Side-chain replacements in a minibinder against the copper chaperone PCu(A)C

Target, PCu(A)C from Rhodoblastus: MSARLFTAACLALLLAPGAAQGEILLDHPWAQATPPKAVVGRAYVVITNKSNAVDHLVGVKTDAALSTEIAGIRILQDVPNLRRLYNIDIPAGRSFTFSPGGYHILLRNLKKPLVAGDRISGELEFENAGAVPVVFTVEDGPAR

Starting binder, 74 residues: GEFPDFSPEQRKYLEQWAPALLPDAEKAGVTEAELRQMLHDEAKTAKSKKAMLVAIENVYVQLQKKRVERQQAQ

Folding the sequences together gives this model.
């Protein structure tokens, strides 16, 4: 009786970590609609690392384009900065934001133009969480 | 300073960003004069610092489109 209760409690603790391990929350994954015959696109998402350890975004895959690049523009210490990133640290409990005027996922050599309402399947590649599925919704932007 | 139609703050941003984008412009087959015109056209309606950064992002993406098109033409 007591030994089985003790064993069950230990097993319950071991079964819980799977959901917390490598947990990545994606908020508002979207891509900007493109003109006809566009050959590049851009996508955005907010990523939260809900795990207890730092993780690293190391790549993006999608069938919508031949390759991807993470790049961004910003003012850093009053100096304009164009950054191409191959590895993004996202500390435990912290978020990394892709948004217009900041960082974007560049979709290079689009297979077809991005039309508002389309859905683009892909994966965000994390060092610890592994491949995290994502669906970018294509949105029509009035400032295009 | 080659952006006479802008406020002093907007001009500061554009003058800083033109040389920062020039390597990507060269890869895209875009001259410095053309790059400055692209920056002017994108930035002329910007009313905030964030809108200026969006304008600059738009220029960067336009350079990437031209670069891909150039590579496909080879």
């Amino acid at each position: 009786m007591s030994a089985r209760l003790f064993t069950a409690a230990c097993l319950a603790l071991l079964l819980a970590p799977g959901a917390a391990q490598g947990e990545i929350l994606l908020d508002h994954p979207w891509a900007q609609a493109t003109p006809p015959k566009a050959v590049v696109g851009r996508a955005y998402v907010v990523i939260t690392n809900k795990s207890n350890a730092v993780d690293h975004l190391v790549g993006v895959k999608t069938d919508a384009a031949l390759s991807t690049e993470i790049a961004g523009i910003r003012i850093l210490q009053d100096v304009p900065n164009l950054r191409r990133l191959y590895n993004i640290d996202i500390p435990a409990g912290r978020s990394f934001t892709f948004s217009p005027g900041g960082y974007h996922i560049l979709l290079r050599n689009l297979k077809k133009p991005l039309v508002a309402g389309d859905r683009i399947s892909g994966e965000l590649e994390f060092e610890n969480a592994g491949a995290v599925p994502v669906v970018f919704t294509v949105e029509d932007g009035p400032a295009r | 300073g080659e952006f006479p139609d802008f406020s002093p703050e907007q001009r500061k941003y554009l003058e800083q960003w033109a040389p920062a984008l020039l390597p990507d412009a060269e890869k895209a087959g875009v001259t410095e004069a053309e790059l400055r015109q692209m920056l002017h056209d994108e930035a002329k309606t910007a009313k905030s610092k964030k809108a200026m950064l969006v304008a600059i992002e738009n220029v960067y993406v336009q350079l990437q489109k031209k670069r891909v098109e150039r590579q496909q033409a080879q």

The site comprised strands and adjoining loops of the target. It combined hydrophobic residues (Val39, Val40, Ile73, Pro80, Leu82, Pro100, Leu106) with the positively charged Arg42, Arg84 and Arg108. Helix 3 of the binder covered most of this surface, while helix 1 lay against the target's Pro80 and Arg84.

All structures and outcomes came from computational prediction, and none was tested experimentally. Each mutant was made by replacing binder residues in the running best, initially the starting design, and was compared with it.

1. Replacing glutamine 16 with tyrosine in helix 1, together with valine 61 to aspartate, glutamine 64 to valine and valine 68 to phenylalanine in helix 3, greatly reduced predicted binding. The original residues had touched the target's Pro80, Arg42, Leu106 and Val39, respectively. The mutant could not be placed reliably, and no single replacement could be blamed.

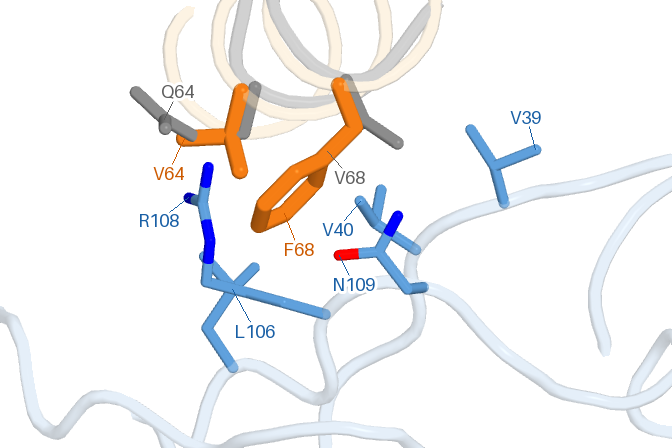
Valine 68 to phenylalanine and glutamine 64 to valine, overlaid on the earlier pose, with old side chains gray, new ones orange and target Val39, Val40, Leu106 and Arg108 blue. Each close-up shows one of several predicted models, with close polar atoms joined by dashes; the discussion ignores those that don't recur across predictions.

2. A mutant combining glutamine 16 to leucine, tryptophan 17 to phenylalanine, asparagine 58 to phenylalanine and valine 61 to methionine underperformed in silico. Both helix 1 positions still touched target Pro80. In helix 3, Met61 reached further across the site, but Phe58 could not keep the hydrogen bond to target Arg42, a loss that may have outweighed the added packing.

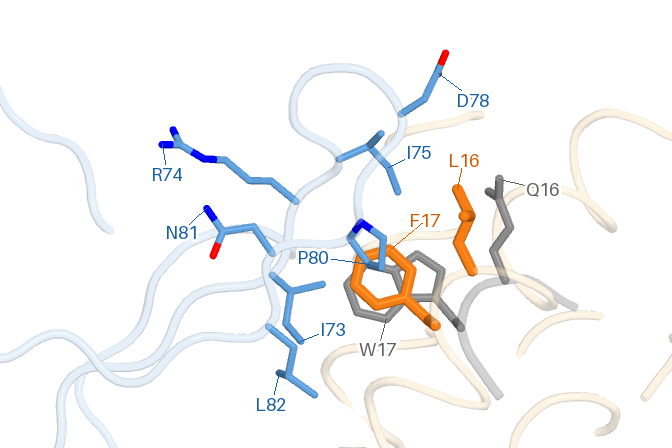
Tryptophan 17 to phenylalanine and glutamine 16 to leucine, with target Ile73, Ile75 and Pro80.

3. Glutamine 64 to leucine, alone, was strongly disfavored by the calculation. The glutamine, in helix 3, had rested on target Leu106 and hydrogen-bonded to target Arg108. Leucine removed the amide and changed the shape, but without a dependable model of the complex the cause was unclear.

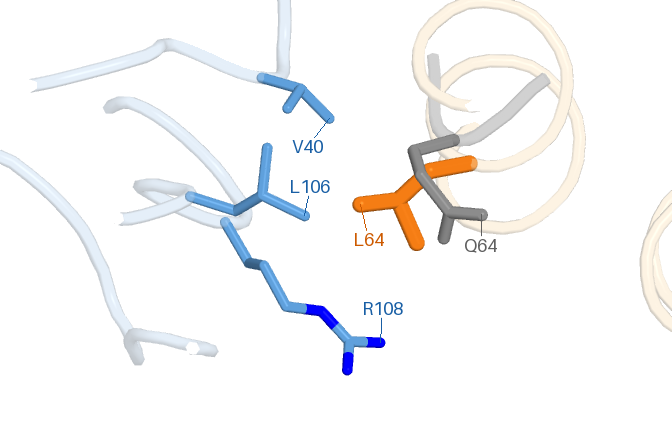
Glutamine 64 to leucine, with target Val40, Leu106 and Arg108.

4. Tryptophan 17 to serine, isoleucine 56 to valine, glutamate 57 to leucine and valine 68 to methionine were together far inferior by the score. No reliable binding arrangement emerged. The mutant shortened side chains covering target Ile73 and removed the charge paired with target Arg42; either could have contributed.

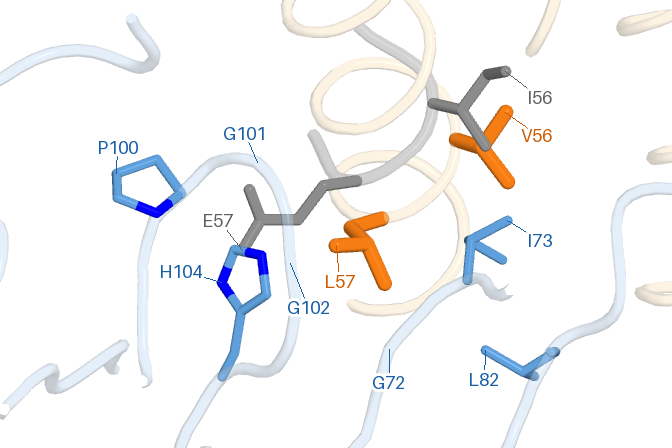
Glutamate 57 to leucine and isoleucine 56 to valine, with target Ile73, Pro100 and His104.

5. With glutamate 57 to serine alone, predicted binding was sharply reduced, and the binder's placement became uncertain. From helix 3, the glutamate had formed a salt bridge with target Arg42 and hydrogen bonds to the target's Tyr44, His104 and Gly101 backbone. Serine, short and neutral, probably could not sustain this network.

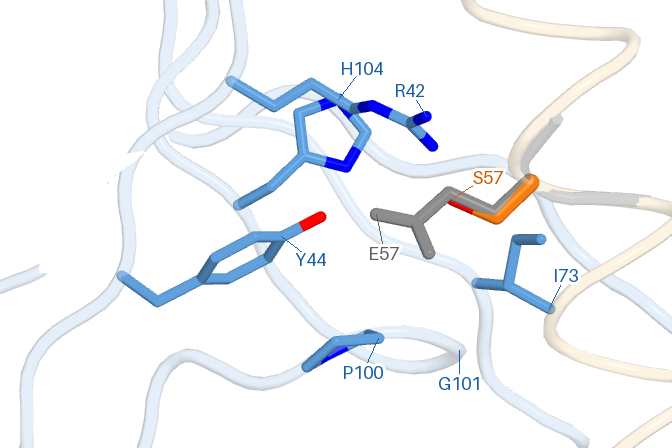
Glutamate 57 to serine, with target Arg42, Tyr44, Gly101 and His104.

6. The calculation strongly disfavored the combination of alanine 20 to tryptophan, asparagine 58 to serine, lysine 65 to valine and valine 68 to aspartate. It gave no trustworthy complex. Possible causes included added bulk in helix 1, a shorter reach from position 58 to target Arg42, and a charge where binder Val68 had met target Val39 and Val40.

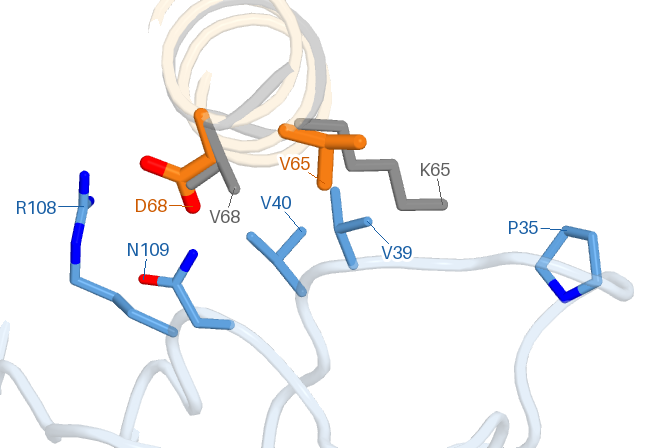
Lysine 65 to valine and valine 68 to aspartate, overlaid on the earlier pose beside target Val39, Val40 and Asn109.

7. Glutamine 64 to valine, alone, left predicted binding essentially unchanged and was not kept. Valine lost the hydrogen bond but packed against target Val40, Leu106 and Arg108. That bond therefore seemed dispensable, and leucine's poor result here more likely reflected its shape.

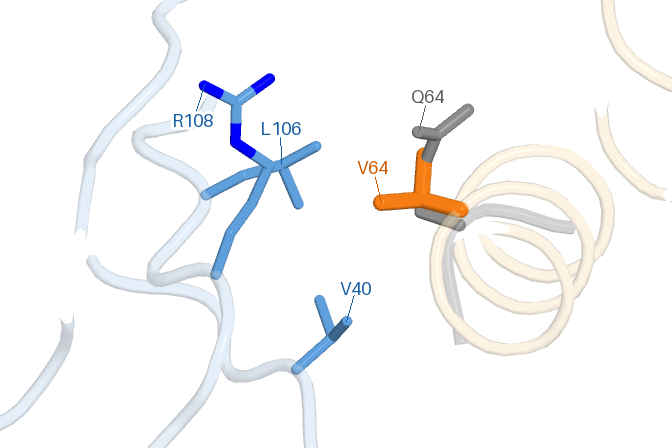
Glutamine 64 to valine, with target Val40, Leu106 and Arg108.

8. Lysine 65 to glutamine greatly improved predicted binding and became the running best. The lysine, in helix 3, had only grazed target Val39 and Val40. Glutamine hydrogen-bonded to the backbone of target Lys37, Val39 and Val40, and lay against target Ala38 and Val39. An amide can both donate and accept hydrogen bonds, which probably suited this exposed backbone.

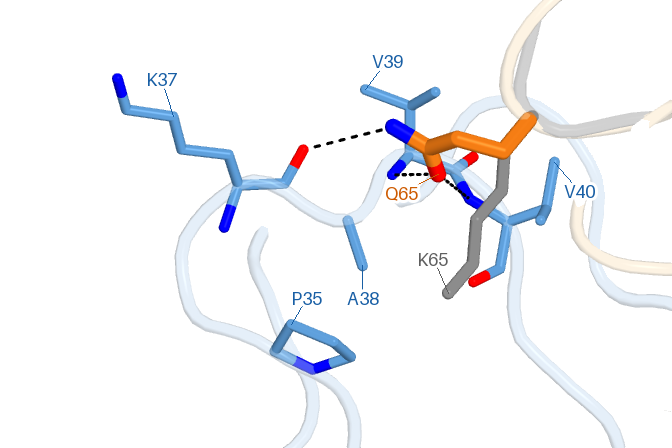
Lysine 65 to glutamine, with target Lys37, Ala38, Val39 and Val40.

9. A mutant carrying tryptophan 17 to phenylalanine, lysine 50 to aspartate, valine 61 to leucine and valine 68 to glutamate underperformed badly in silico. The binder shifted, and its Asp24 lost the salt bridge to target Arg84. Glu68 in helix 3 made no lasting contact, consistent with a poor match to target Val39 and Val40, although its effect was not isolated.

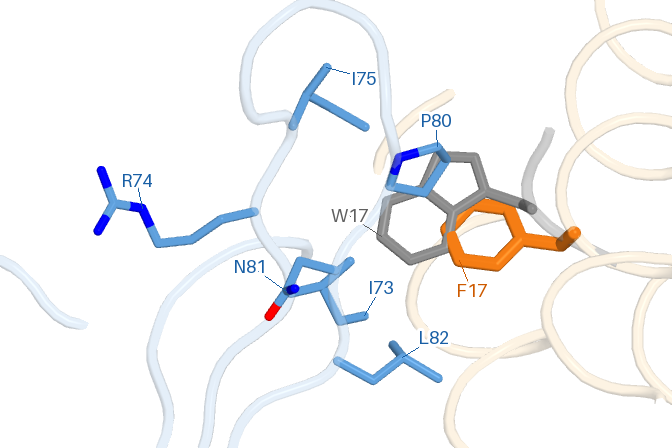
Tryptophan 17 to phenylalanine, with target Ile73, Pro80 and Leu82.

10. Alanine 43 to leucine was superior by the score and was carried forward. Neither residue at this helix 2 position made steady contact with the target, so the interface did not explain the gain. Better packing within the binder was one possibility.

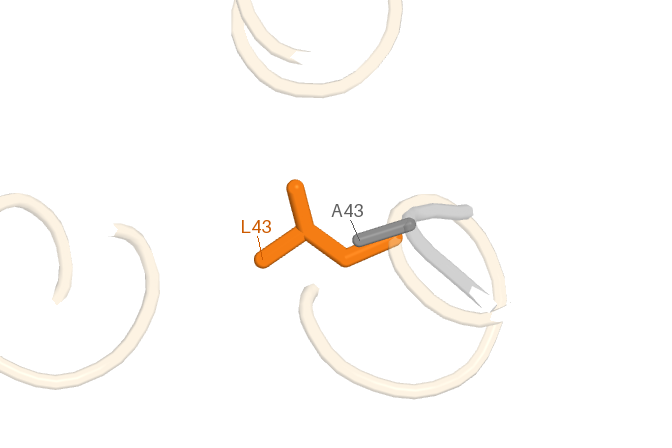
Alanine 43 to leucine, with no target residue near enough to draw.

11. Alanine 20 to valine, glutamate 42 to asparagine, tyrosine 60 to leucine and glutamine 71 to glutamate together improved predicted binding, and all were kept. In helix 1, Val20 added target Leu82 to its contact with Pro80, while Asn42 in helix 2 had no steady target partner. In helix 3, Glu71 formed a salt bridge with target Arg108, which lost its hydrogen bond to binder Gln64. Binder Leu60 retained only target Leu82, giving up the tyrosine's hydrogen bonds to target Glu69 and Arg84. The new packing and charge pairing may have outweighed these losses, but credit could not be divided.

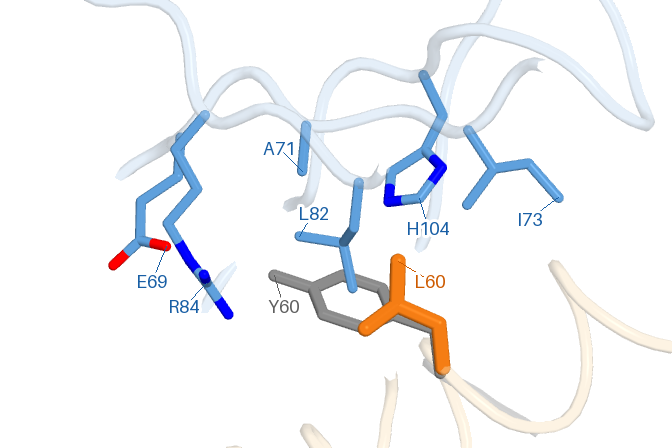
Tyrosine 60 to leucine, with target Glu69, Leu82, Arg84 and His104.

12. The calculation neither favored nor disfavored valine 54 to glutamine, and the running best stood. The longer helix 3 side chain stayed on target Pro100 and also reached target Pro142, without evident benefit.

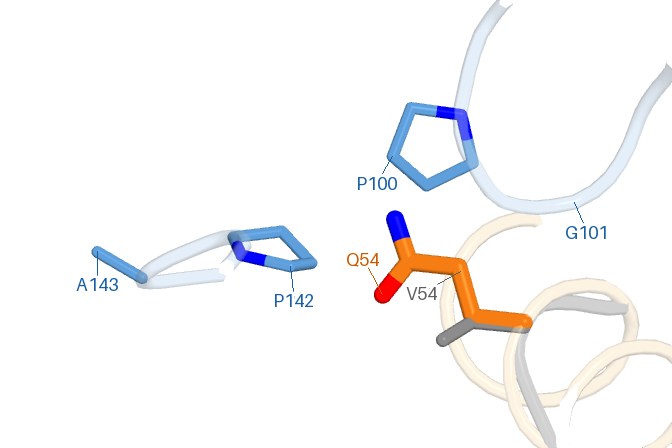
Valine 54 to glutamine, with target Pro100 and Pro142.

13. Tryptophan 17 to methionine was about level by the score and was not adopted. From helix 1, the indole had covered target Ile73, Arg74, Pro80 and Asn81, of which methionine kept only Pro80. The large ring thus appeared unnecessary in this background.

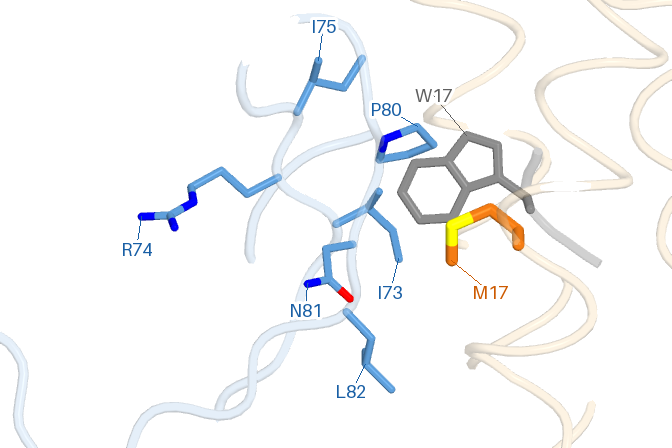
Tryptophan 17 to methionine, with target Ile73, Arg74, Pro80 and Asn81.

14. Tryptophan 17 to phenylalanine, asparagine 42 to glutamate, valine 61 to phenylalanine and valine 68 to alanine greatly reduced predicted binding. Binder Ala68 scarcely reached target Val39 and Val40. Binder Glu57 lost packing against target Tyr44 and His104, and binder Glu71 lost its salt bridge. The bulky Phe61, lying on target Val40, Gly41 and Arg42, may have disturbed the seating of helix 3, though it was not tested alone.

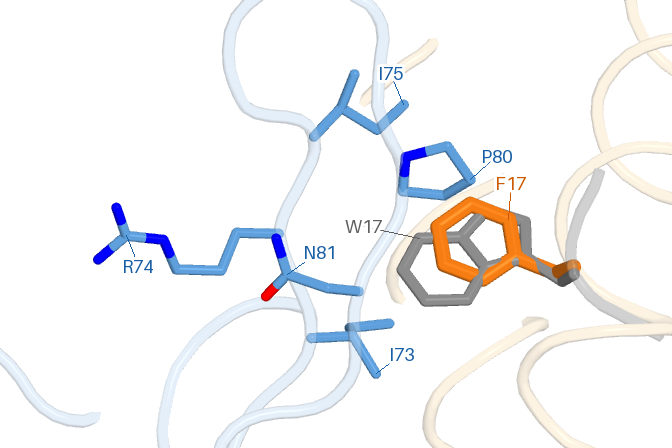
Tryptophan 17 to phenylalanine, with target Ile73, Ile75 and Pro80.

15. After glutamine 65 to asparagine, predicted binding was about the same, so glutamine stayed. The shorter amide no longer bonded to target Lys37 but kept the backbone hydrogen bonds to target Val39 and Val40, which apparently sufficed.

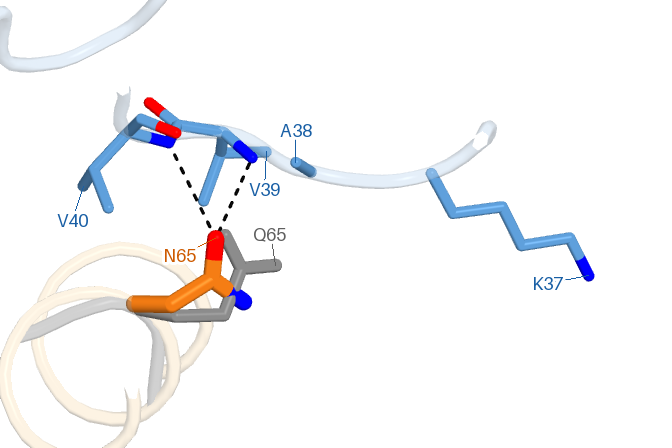
Glutamine 65 to asparagine, with target Lys37, Val39 and Val40.

16. Aspartate 24 to tryptophan, valine 61 to glutamate, glutamine 65 to methionine and glutamate 71 to lysine gave a mutant far inferior by the score. Its position on the target was unresolved. It lacked the acidic partners of target Arg84 and Arg108 as well as the backbone-binding amide, and any of these losses could have mattered.

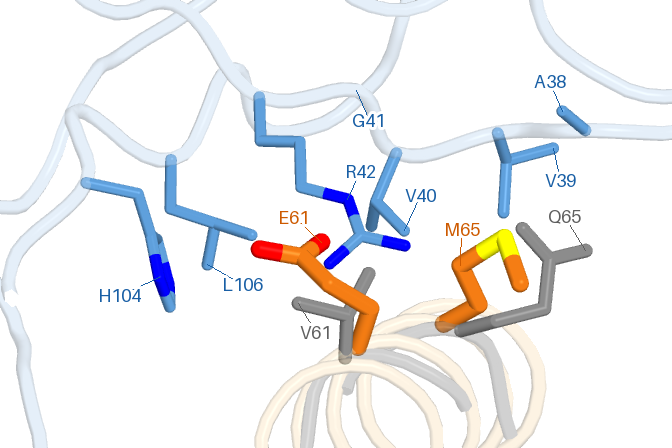
Glutamine 65 to methionine and valine 61 to glutamate, overlaid on the earlier pose beside target Val39, Val40 and Arg42.

17. Glutamine 72 to histidine performed like the running best in silico and was not retained. Near the end of helix 3, histidine turned glancing contacts into packing on target Val39 and a hydrogen bond to target Asn109. Binder Val68 meanwhile traded target Asn109 for Arg108, so contacts may simply have been redistributed.

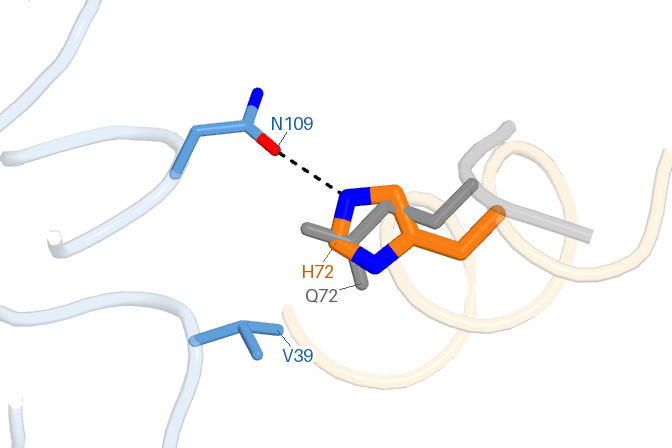
Glutamine 72 to histidine, with target Val39 and Asn109.

18. Phenylalanine 3 to aspartate made no appreciable difference to predicted binding and was not kept. This binder loop position had no stable contact with the target before or after.

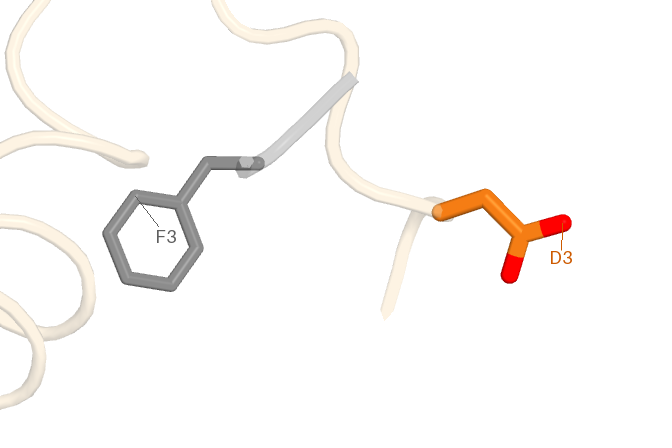
Phenylalanine 3 to aspartate, with the old binder overlaid on the new pose and no target residue near enough to draw.

The best design overall was mutant 11, whose predicted binding was far better than that of the start. It carried alanine 20 to valine, glutamate 42 to asparagine, alanine 43 to leucine, tyrosine 60 to leucine, lysine 65 to glutamine and glutamine 71 to glutamate.

Final binder: GEFPDFSPEQRKYLEQWAPVLLPDAEKAGVTEAELRQMLHDNLKTAKSKKAMLVAIENVLVQLQQKRVEREQAQ

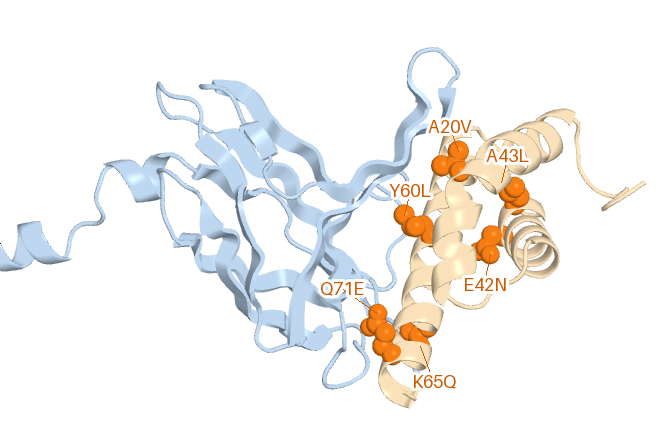
The final complex, with the target pale blue, the binder pale orange and side chains differing from the start as orange spheres.

The predictions favored a binder anchored by polar side chains on helix 3: glutamate at 57 for the target's Arg42, Tyr44 and His104, and glutamine or asparagine at 65 for the target backbone at Val39 and Val40. Evidence from combined replacements, which was less direct, supported acidic residues at 24 and 71 opposite target Arg84 and Arg108, asparagine at 58, and compact hydrophobic residues at 20, 61 and 68. Leucine was favored at 43, away from the interface. Position 17 accepted tryptophan or methionine against target Pro80, and position 64 glutamine or valine.

The calculation disfavored serine at 57 and leucine at 64, as well as every combination that replaced the binder's Val61 or Val68. Extra contacts from positions 54 and 72 brought no predicted gain.